How does an antibody grip a surface where acidic side chains lie beside exposed hydrophobic ones? Carboxylates need polar partners to replace the water they lose, whereas greasy groups need close nonpolar cover. A largely helical site on an archaeal thioredoxin domain-containing protein poses both problems at once. All structures and binding effects described here are predicted by computation, and none has been measured.

The target sequence is: MYDGTDQGYPKILFFSSTHCGPCAPIAEVLKRINFSMFGKKLRIEKISIDIDENRELTQKYQITSVPTLIIADKRLSVNITEEEIIDAVLYAFISSVKI

The starting antibody Fv is: VH: QVELVQSGAEVKKPGESLKISCKGSGYGFEKSIVGWVRQAPGKGLEWMGEIRFSNSKTEYSPSFQGQVTISADKSISTAYLQWSSLKASDTAMYYCARVLQITRVLDYWGQGTLVTVSS VL: DIALTQPASVSGSPGQSITISCTGTSSDLGPGMKASWYQQHPGKAPKLMIYERVPLGSGVSNRFSGSKSGNTASLTISGLQAEDEADYYCSSYAPSLKIQVFGGGTKLTVL

Residues are numbered sequentially along each chain, not by an antibody scheme. Each step is compared with the baseline, the best design so far.

Step 1. What follows from heavy-chain Gln101→Arg / light-chain Arg53→Lys? The glutamine hydrogen-bonds to target Glu83 and, through its backbone, to target Asp87, while light-chain Arg53 has no stable contact.

Result: Predicted binding is essentially unchanged, so the baseline stays. Heavy-chain Arg101 loses the Glu83 bond but keeps the backbone one, suggesting that the side-chain bond is dispensable.

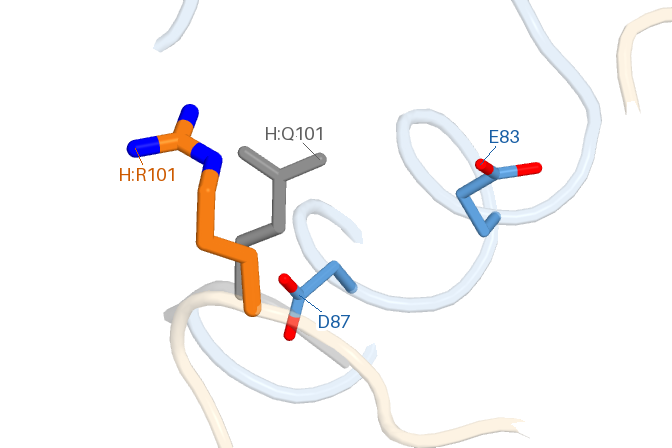
Heavy-chain Gln101→Arg is shown with target Glu83 and Asp87, the old side chain gray, the new orange and the target's residues blue. The close-ups each come from a single predicted structure, whose polar contacts are dashed; the text follows the consensus of the predictions, so the two can differ.

Step 2. Light-chain Pro31, in CDR-L1, makes no lasting contact with the target. What does Pro31→Lys do?

Result: The mutation is predicted to boost binding and joins the baseline. The lysine makes no lasting contact either. Elsewhere, heavy-chain Ile102 meets target Lys74, and light-chain Tyr51 leaves target Ile94. The contacts offer no clear explanation, so the effect may be indirect.

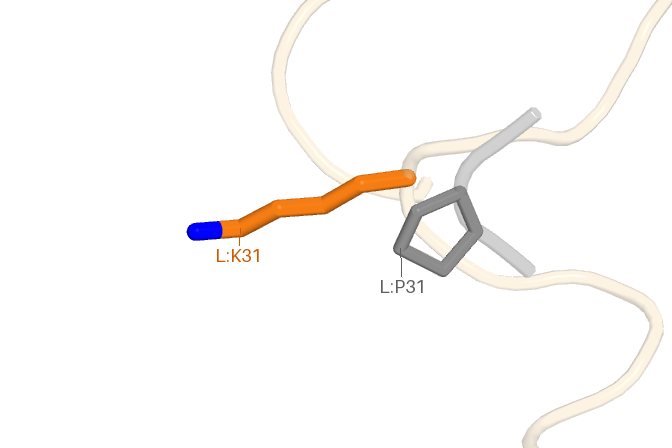
Light-chain Pro31→Lys is shown, with no target residue near enough to draw.

Step 3. Heavy-chain Gly28 in CDR-H1 grazes target Thr81, and light-chain framework Tyr51 rests on target Leu90. How does heavy-chain Gly28→His / light-chain Tyr51→Val fare?

Result: The pair comes out level in the prediction and is dropped. The histidine finds no partner, the valine touches target Leu90 and Ile94, and heavy-chain Lys31 loses a hydrogen bond to the backbone of target Asn79. A smaller hydrophobe seems adequate in place of the tyrosine.

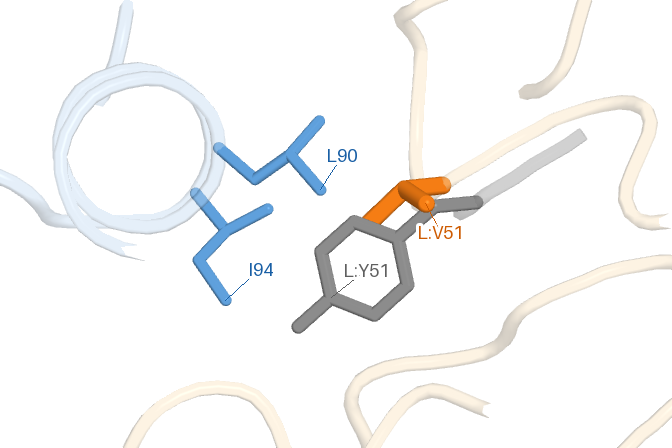
Light-chain Tyr51→Val appears with target Leu90 and Ile94.

Step 4. Heavy-chain Ile102 in CDR-H3 lies against target Lys74, Asp87 and Tyr91, its backbone bonded to Asp87. Light-chain Ser58 in CDR-L2 shares a backbone hydrogen bond with target Ser36. What happens with heavy-chain Ile102→Lys / light-chain Ser58→Thr?

Result: This design comes out behind in the prediction and is set aside. Both backbone bonds survive, but the new lysine sits near target Lys74, and neither it nor heavy-chain Thr103 packs against target Tyr91. Charge repulsion and lost packing are plausible causes, although the two mutations are not separated.

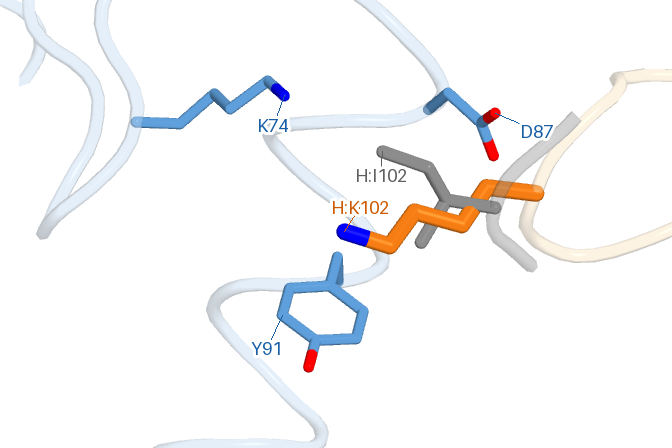
Heavy-chain Ile102→Lys appears with target Lys74, Asp87 and Tyr91.

Step 5. What is the effect of heavy-chain Gln101→Lys / Leu106→Ile, both in CDR-H3? In this baseline the glutamine makes only its backbone bond to target Asp87, and the leucine has no regular partner.

Result: Together they are predicted to boost binding, and both are kept. The backbone bond persists and the isoleucine gains no contact, so the interface neither explains the gain nor shows which mutation supplies it.

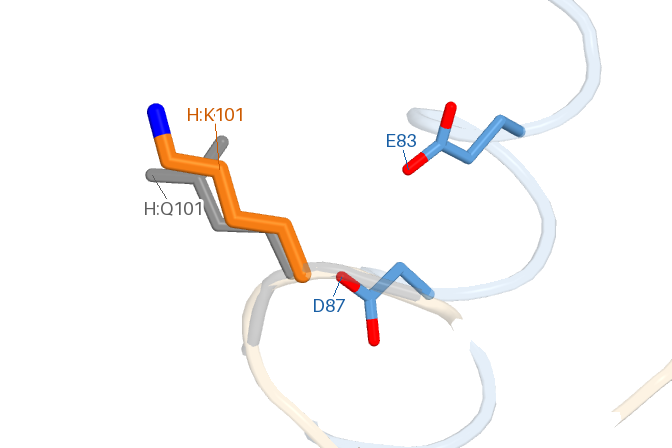
Heavy-chain Gln101→Lys is drawn with target Glu83 and Asp87.

Step 6. In CDR-L2, light-chain Arg53 and Val54 now both contact target Tyr2. The arginine also bonds to the backbone of target Phe93, a residue the valine leans on. What comes of light-chain Arg53→Lys / Val54→Ile?

Result: The prediction hardly moves, and the baseline stands. The lysine disengages and the isoleucine retains only Phe93, which suggests that the Tyr2 contacts contribute little.

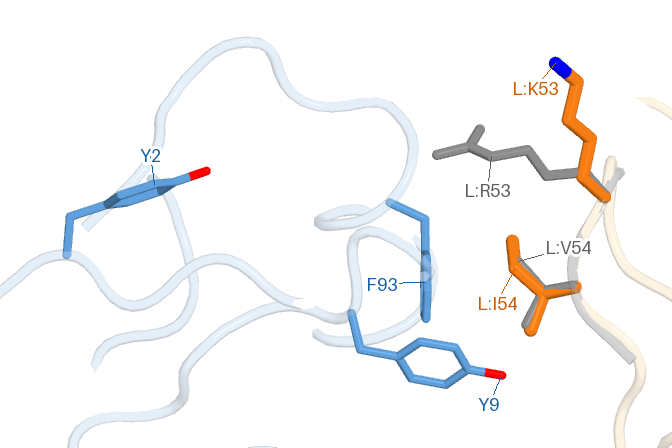
Light-chain Arg53→Lys / Val54→Ile appears with target Tyr2, Tyr9 and Phe93.

Step 7. Light-chain Leu56 in CDR-L2 sits against target Phe38 and Leu90. How does Leu56→Asp compare?

Result: It is predicted to diminish binding greatly and is discarded. The aspartate holds no contact, the antibody shifts on the target, and light-chain Ser58 loses its bond to target Ser36. A carboxylate is costly to bury against nonpolar groups, so the swap probably removes a hydrophobic anchor for the loop.

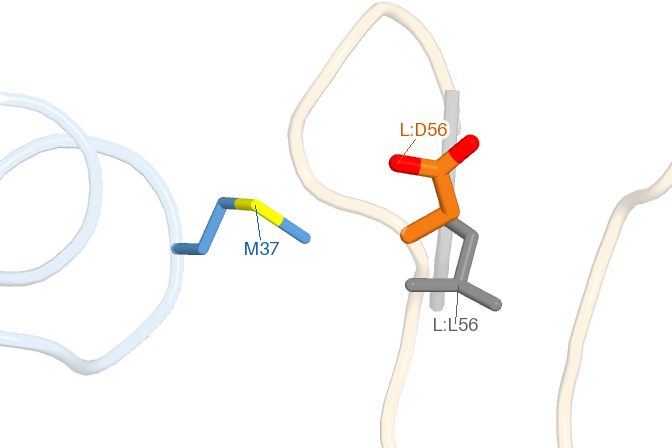
Light-chain Leu56→Asp is shown near target Met37, with the old binder overlaid on the new pose.

Step 8. Heavy-chain Leu100 in CDR-H3 nestles among target Glu83, Ile86 and Asp87, while light-chain Gly57 in CDR-L2 bonds backbone to backbone with target Met37. What does heavy-chain Leu100→Gly / light-chain Gly57→Ala do?

Result: The pair comes out far behind in the prediction and is not kept. The antibody cannot be placed reliably, so no new contacts can be read. Removing the leucine may leave a cavity, or alanine may distort a backbone shape that suits glycine; either or both could be responsible.

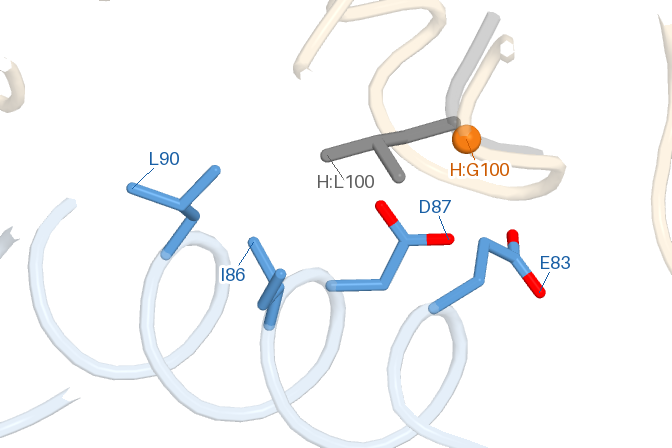
Heavy-chain Leu100→Gly is drawn with target Glu83, Ile86, Asp87 and Leu90.

Step 9. How about heavy-chain Ile102→Val / light-chain Arg53→Lys? The isoleucine currently contacts target Asp87 and Tyr91, and the arginine target Tyr2 and Phe93.

Result: Predicted binding holds steady, and neither mutation is adopted. The lysine again lets go, while valine preserves the isoleucine's packing and backbone bond. Read alongside step 4, this suggests that nonpolar character matters more than exact size at heavy-chain position 102.

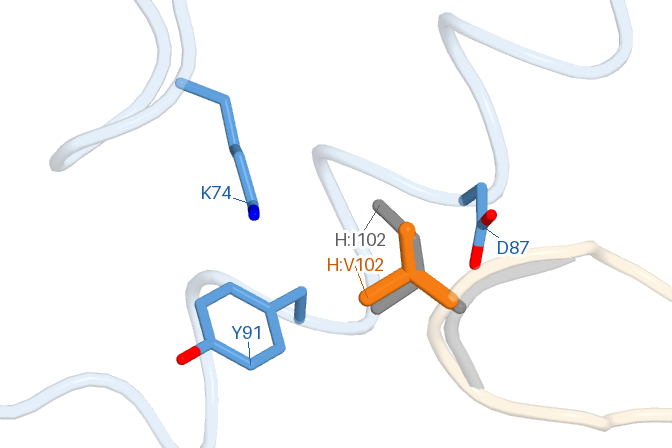
Heavy-chain Ile102→Val appears with target Lys74, Asp87 and Tyr91.

Step 10. Light-chain Gln100 in CDR-L3 has no consistent target contact. What follows from Gln100→Asn?

Result: The prediction is about even, leaving the baseline in place. The shorter amide also goes unpartnered, as might be expected of a conservative change outside the interface.

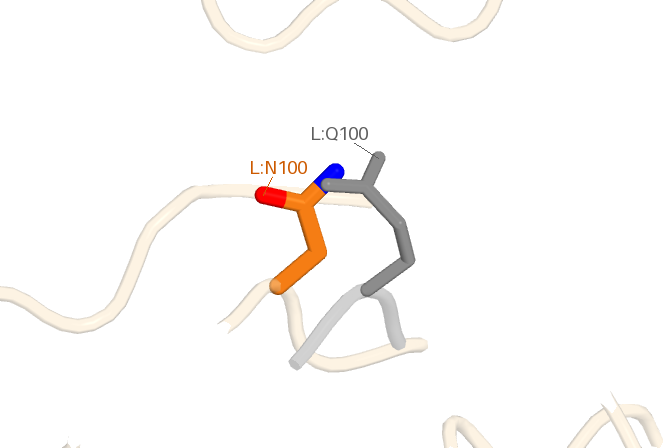
Light-chain Gln100→Asn is shown, with no target residue in drawing range.

Step 11. Heavy-chain Tyr27 in CDR-H1 hydrogen-bonds to target Asn79 and rests on target Thr81. How does Tyr27→Trp fare?

Result: It comes out level in the prediction and is not retained. Tryptophan loses the hydrogen bond and only brushes Thr81, so these contacts are probably minor.

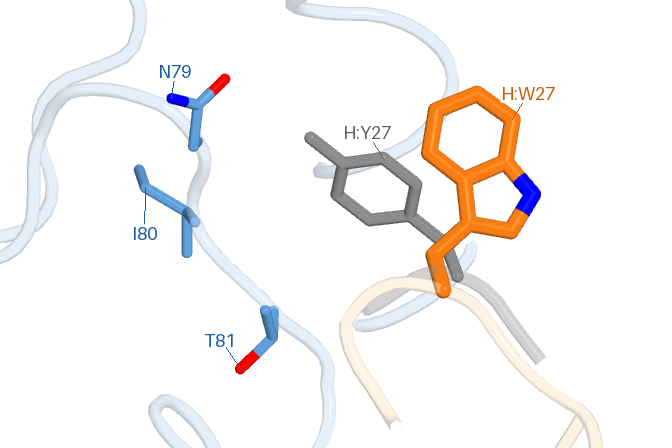
Heavy-chain Tyr27→Trp is drawn with target Asn79, Ile80 and Thr81.

Step 12. Heavy-chain Arg104 lies in CDR-H3 without a stable target partner. What does Arg104→Lys do?

Result: The lysine version comes out ahead in the prediction and becomes the baseline. It makes no stable contact itself, but light-chain Arg53 now packs against target Phe93, and light-chain Val54 against target Phe38. The slimmer cation may let neighboring loops settle differently.

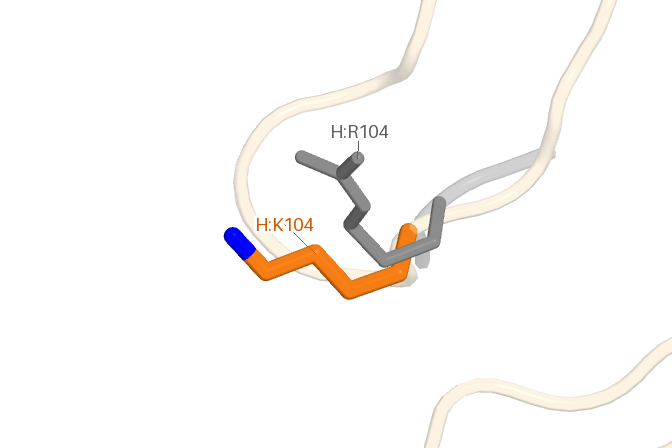
Heavy-chain Arg104→Lys is shown, with no target residue close enough to include.

Step 13. With light-chain Val54 touching target Phe38 and Phe93, what is the effect of Val54→Leu?

Result: The mutation is predicted to diminish binding, so valine stays. Leucine keeps both partners and adds target Tyr9, and more packing appears elsewhere, so the contacts do not explain the loss. Since isoleucine is tolerated in step 6, the position may prefer a β-branched side chain.

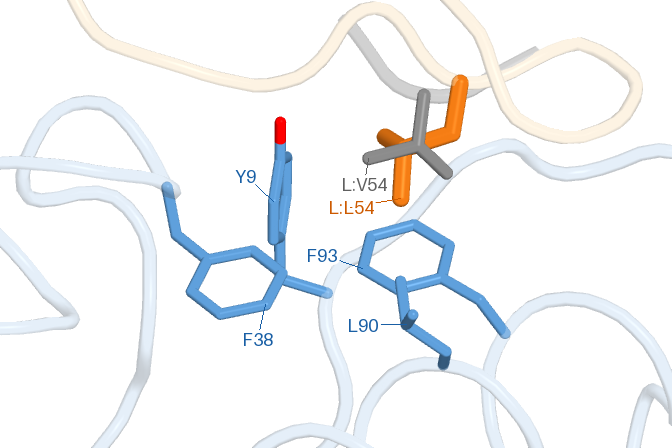
Light-chain Val54→Leu appears with target Tyr9, Phe38, Leu90 and Phe93.

Step 14. What happens with heavy-chain Ser54→Arg / Lys101→Gln? The serine, in CDR-H2, has no lasting contact, and the lysine's backbone bonds to target Asp87.

Result: Predicted binding stays much the same, and the baseline is retained. The arginine finds no partner, the glutamine adds its former bond to target Glu83, and light-chain Val54 leaves target Phe38. Every residue tried at heavy-chain position 101 keeps the backbone bond, which probably matters more than the side chain.

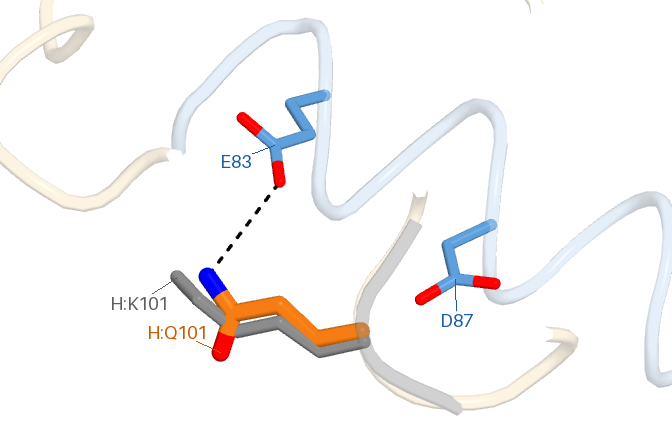
Heavy-chain Lys101→Gln is drawn with target Glu83 and Asp87.

Step 15. Neither heavy-chain Ser54 nor heavy-chain Asp107, in CDR-H3, steadily touches the target. How does Ser54→Arg / Asp107→Ile compare?

Result: The pair is predicted to boost binding and is kept. The arginine remains unengaged, while the isoleucine packs against target Met37. Heavy-chain Lys31 gains a salt bridge to target Glu84 and heavy-chain Tyr108 a hydrogen bond to target Glu82, though heavy-chain Ser32 loses its bond to target Glu83. Trading a carboxylate for a hydrophobe plausibly suits this acidic, partly greasy site. Step 14 also points away from the arginine as the cause, but neither mutation is tested alone.

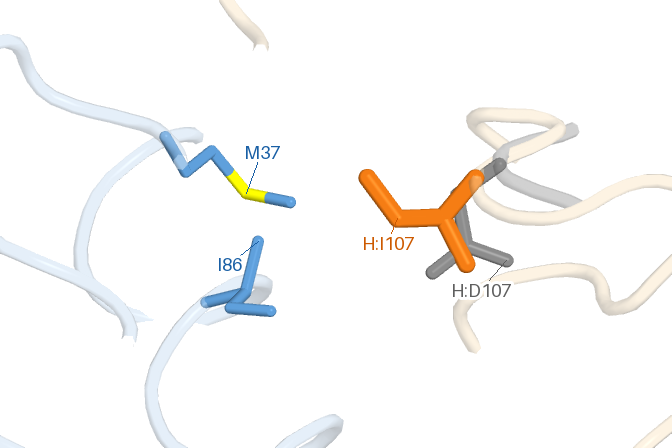
Heavy-chain Asp107→Ile appears with target Met37 and Ile86.

The best design combines light-chain Pro31→Lys with heavy-chain Ser54→Arg / Gln101→Lys / Arg104→Lys / Leu106→Ile / Asp107→Ile. It comes out far ahead of the start in the prediction, with a confidently modelled interface.

Its sequence is: VH: QVELVQSGAEVKKPGESLKISCKGSGYGFEKSIVGWVRQAPGKGLEWMGEIRFRNSKTEYSPSFQGQVTISADKSISTAYLQWSSLKASDTAMYYCARVLKITKVIIYWGQGTLVTVSS VL: DIALTQPASVSGSPGQSITISCTGTSSDLGKGMKASWYQQHPGKAPKLMIYERVPLGSGVSNRFSGSKSGNTASLTISGLQAEDEADYYCSSYAPSLKIQVFGGGTKLTVL

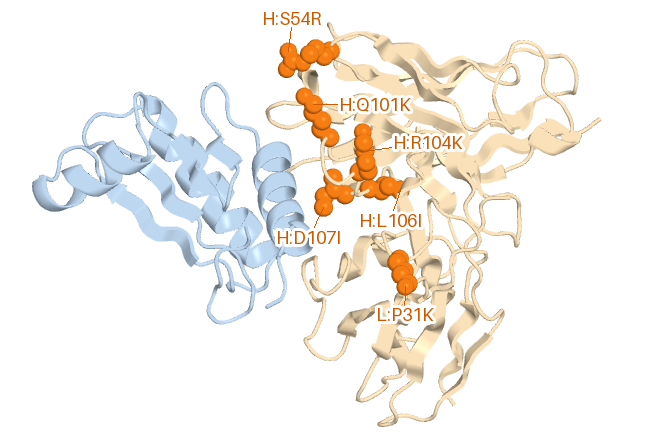
The whole final complex is shown with the target pale blue, the binder pale orange and the side chains that differ from the start as orange spheres.

What, then, does this target want? The predictions favor a CDR-H3 that holds target Asp87 through the backbone of heavy-chain residues 101 to 103 and the hydroxyl of Thr103. Around those bonds they favor nonpolar heavy-chain residues: Leu100 against target Ile86, isoleucine or valine at 102 against target Tyr91, and probably Ile107 against target Met37. Heavy-chain Arg98 and Lys31 supply salt bridges to target Glu83 and Glu84, respectively, though neither is tested by mutation.

On the light chain, the predictions favor Leu56 covering target Met37, Phe38 and Leu90, a β-branched residue at 54 beside target Phe93, and backbone bonds from Gly57 and Ser58 to target Met37 and Ser36. They argue against aspartate at light-chain 56 and leucine at light-chain 54. On the less certain evidence of paired mutations, they also disfavor a positive charge at heavy-chain 102, next to target Lys74, and glycine at heavy-chain 100 combined with alanine at light-chain 57.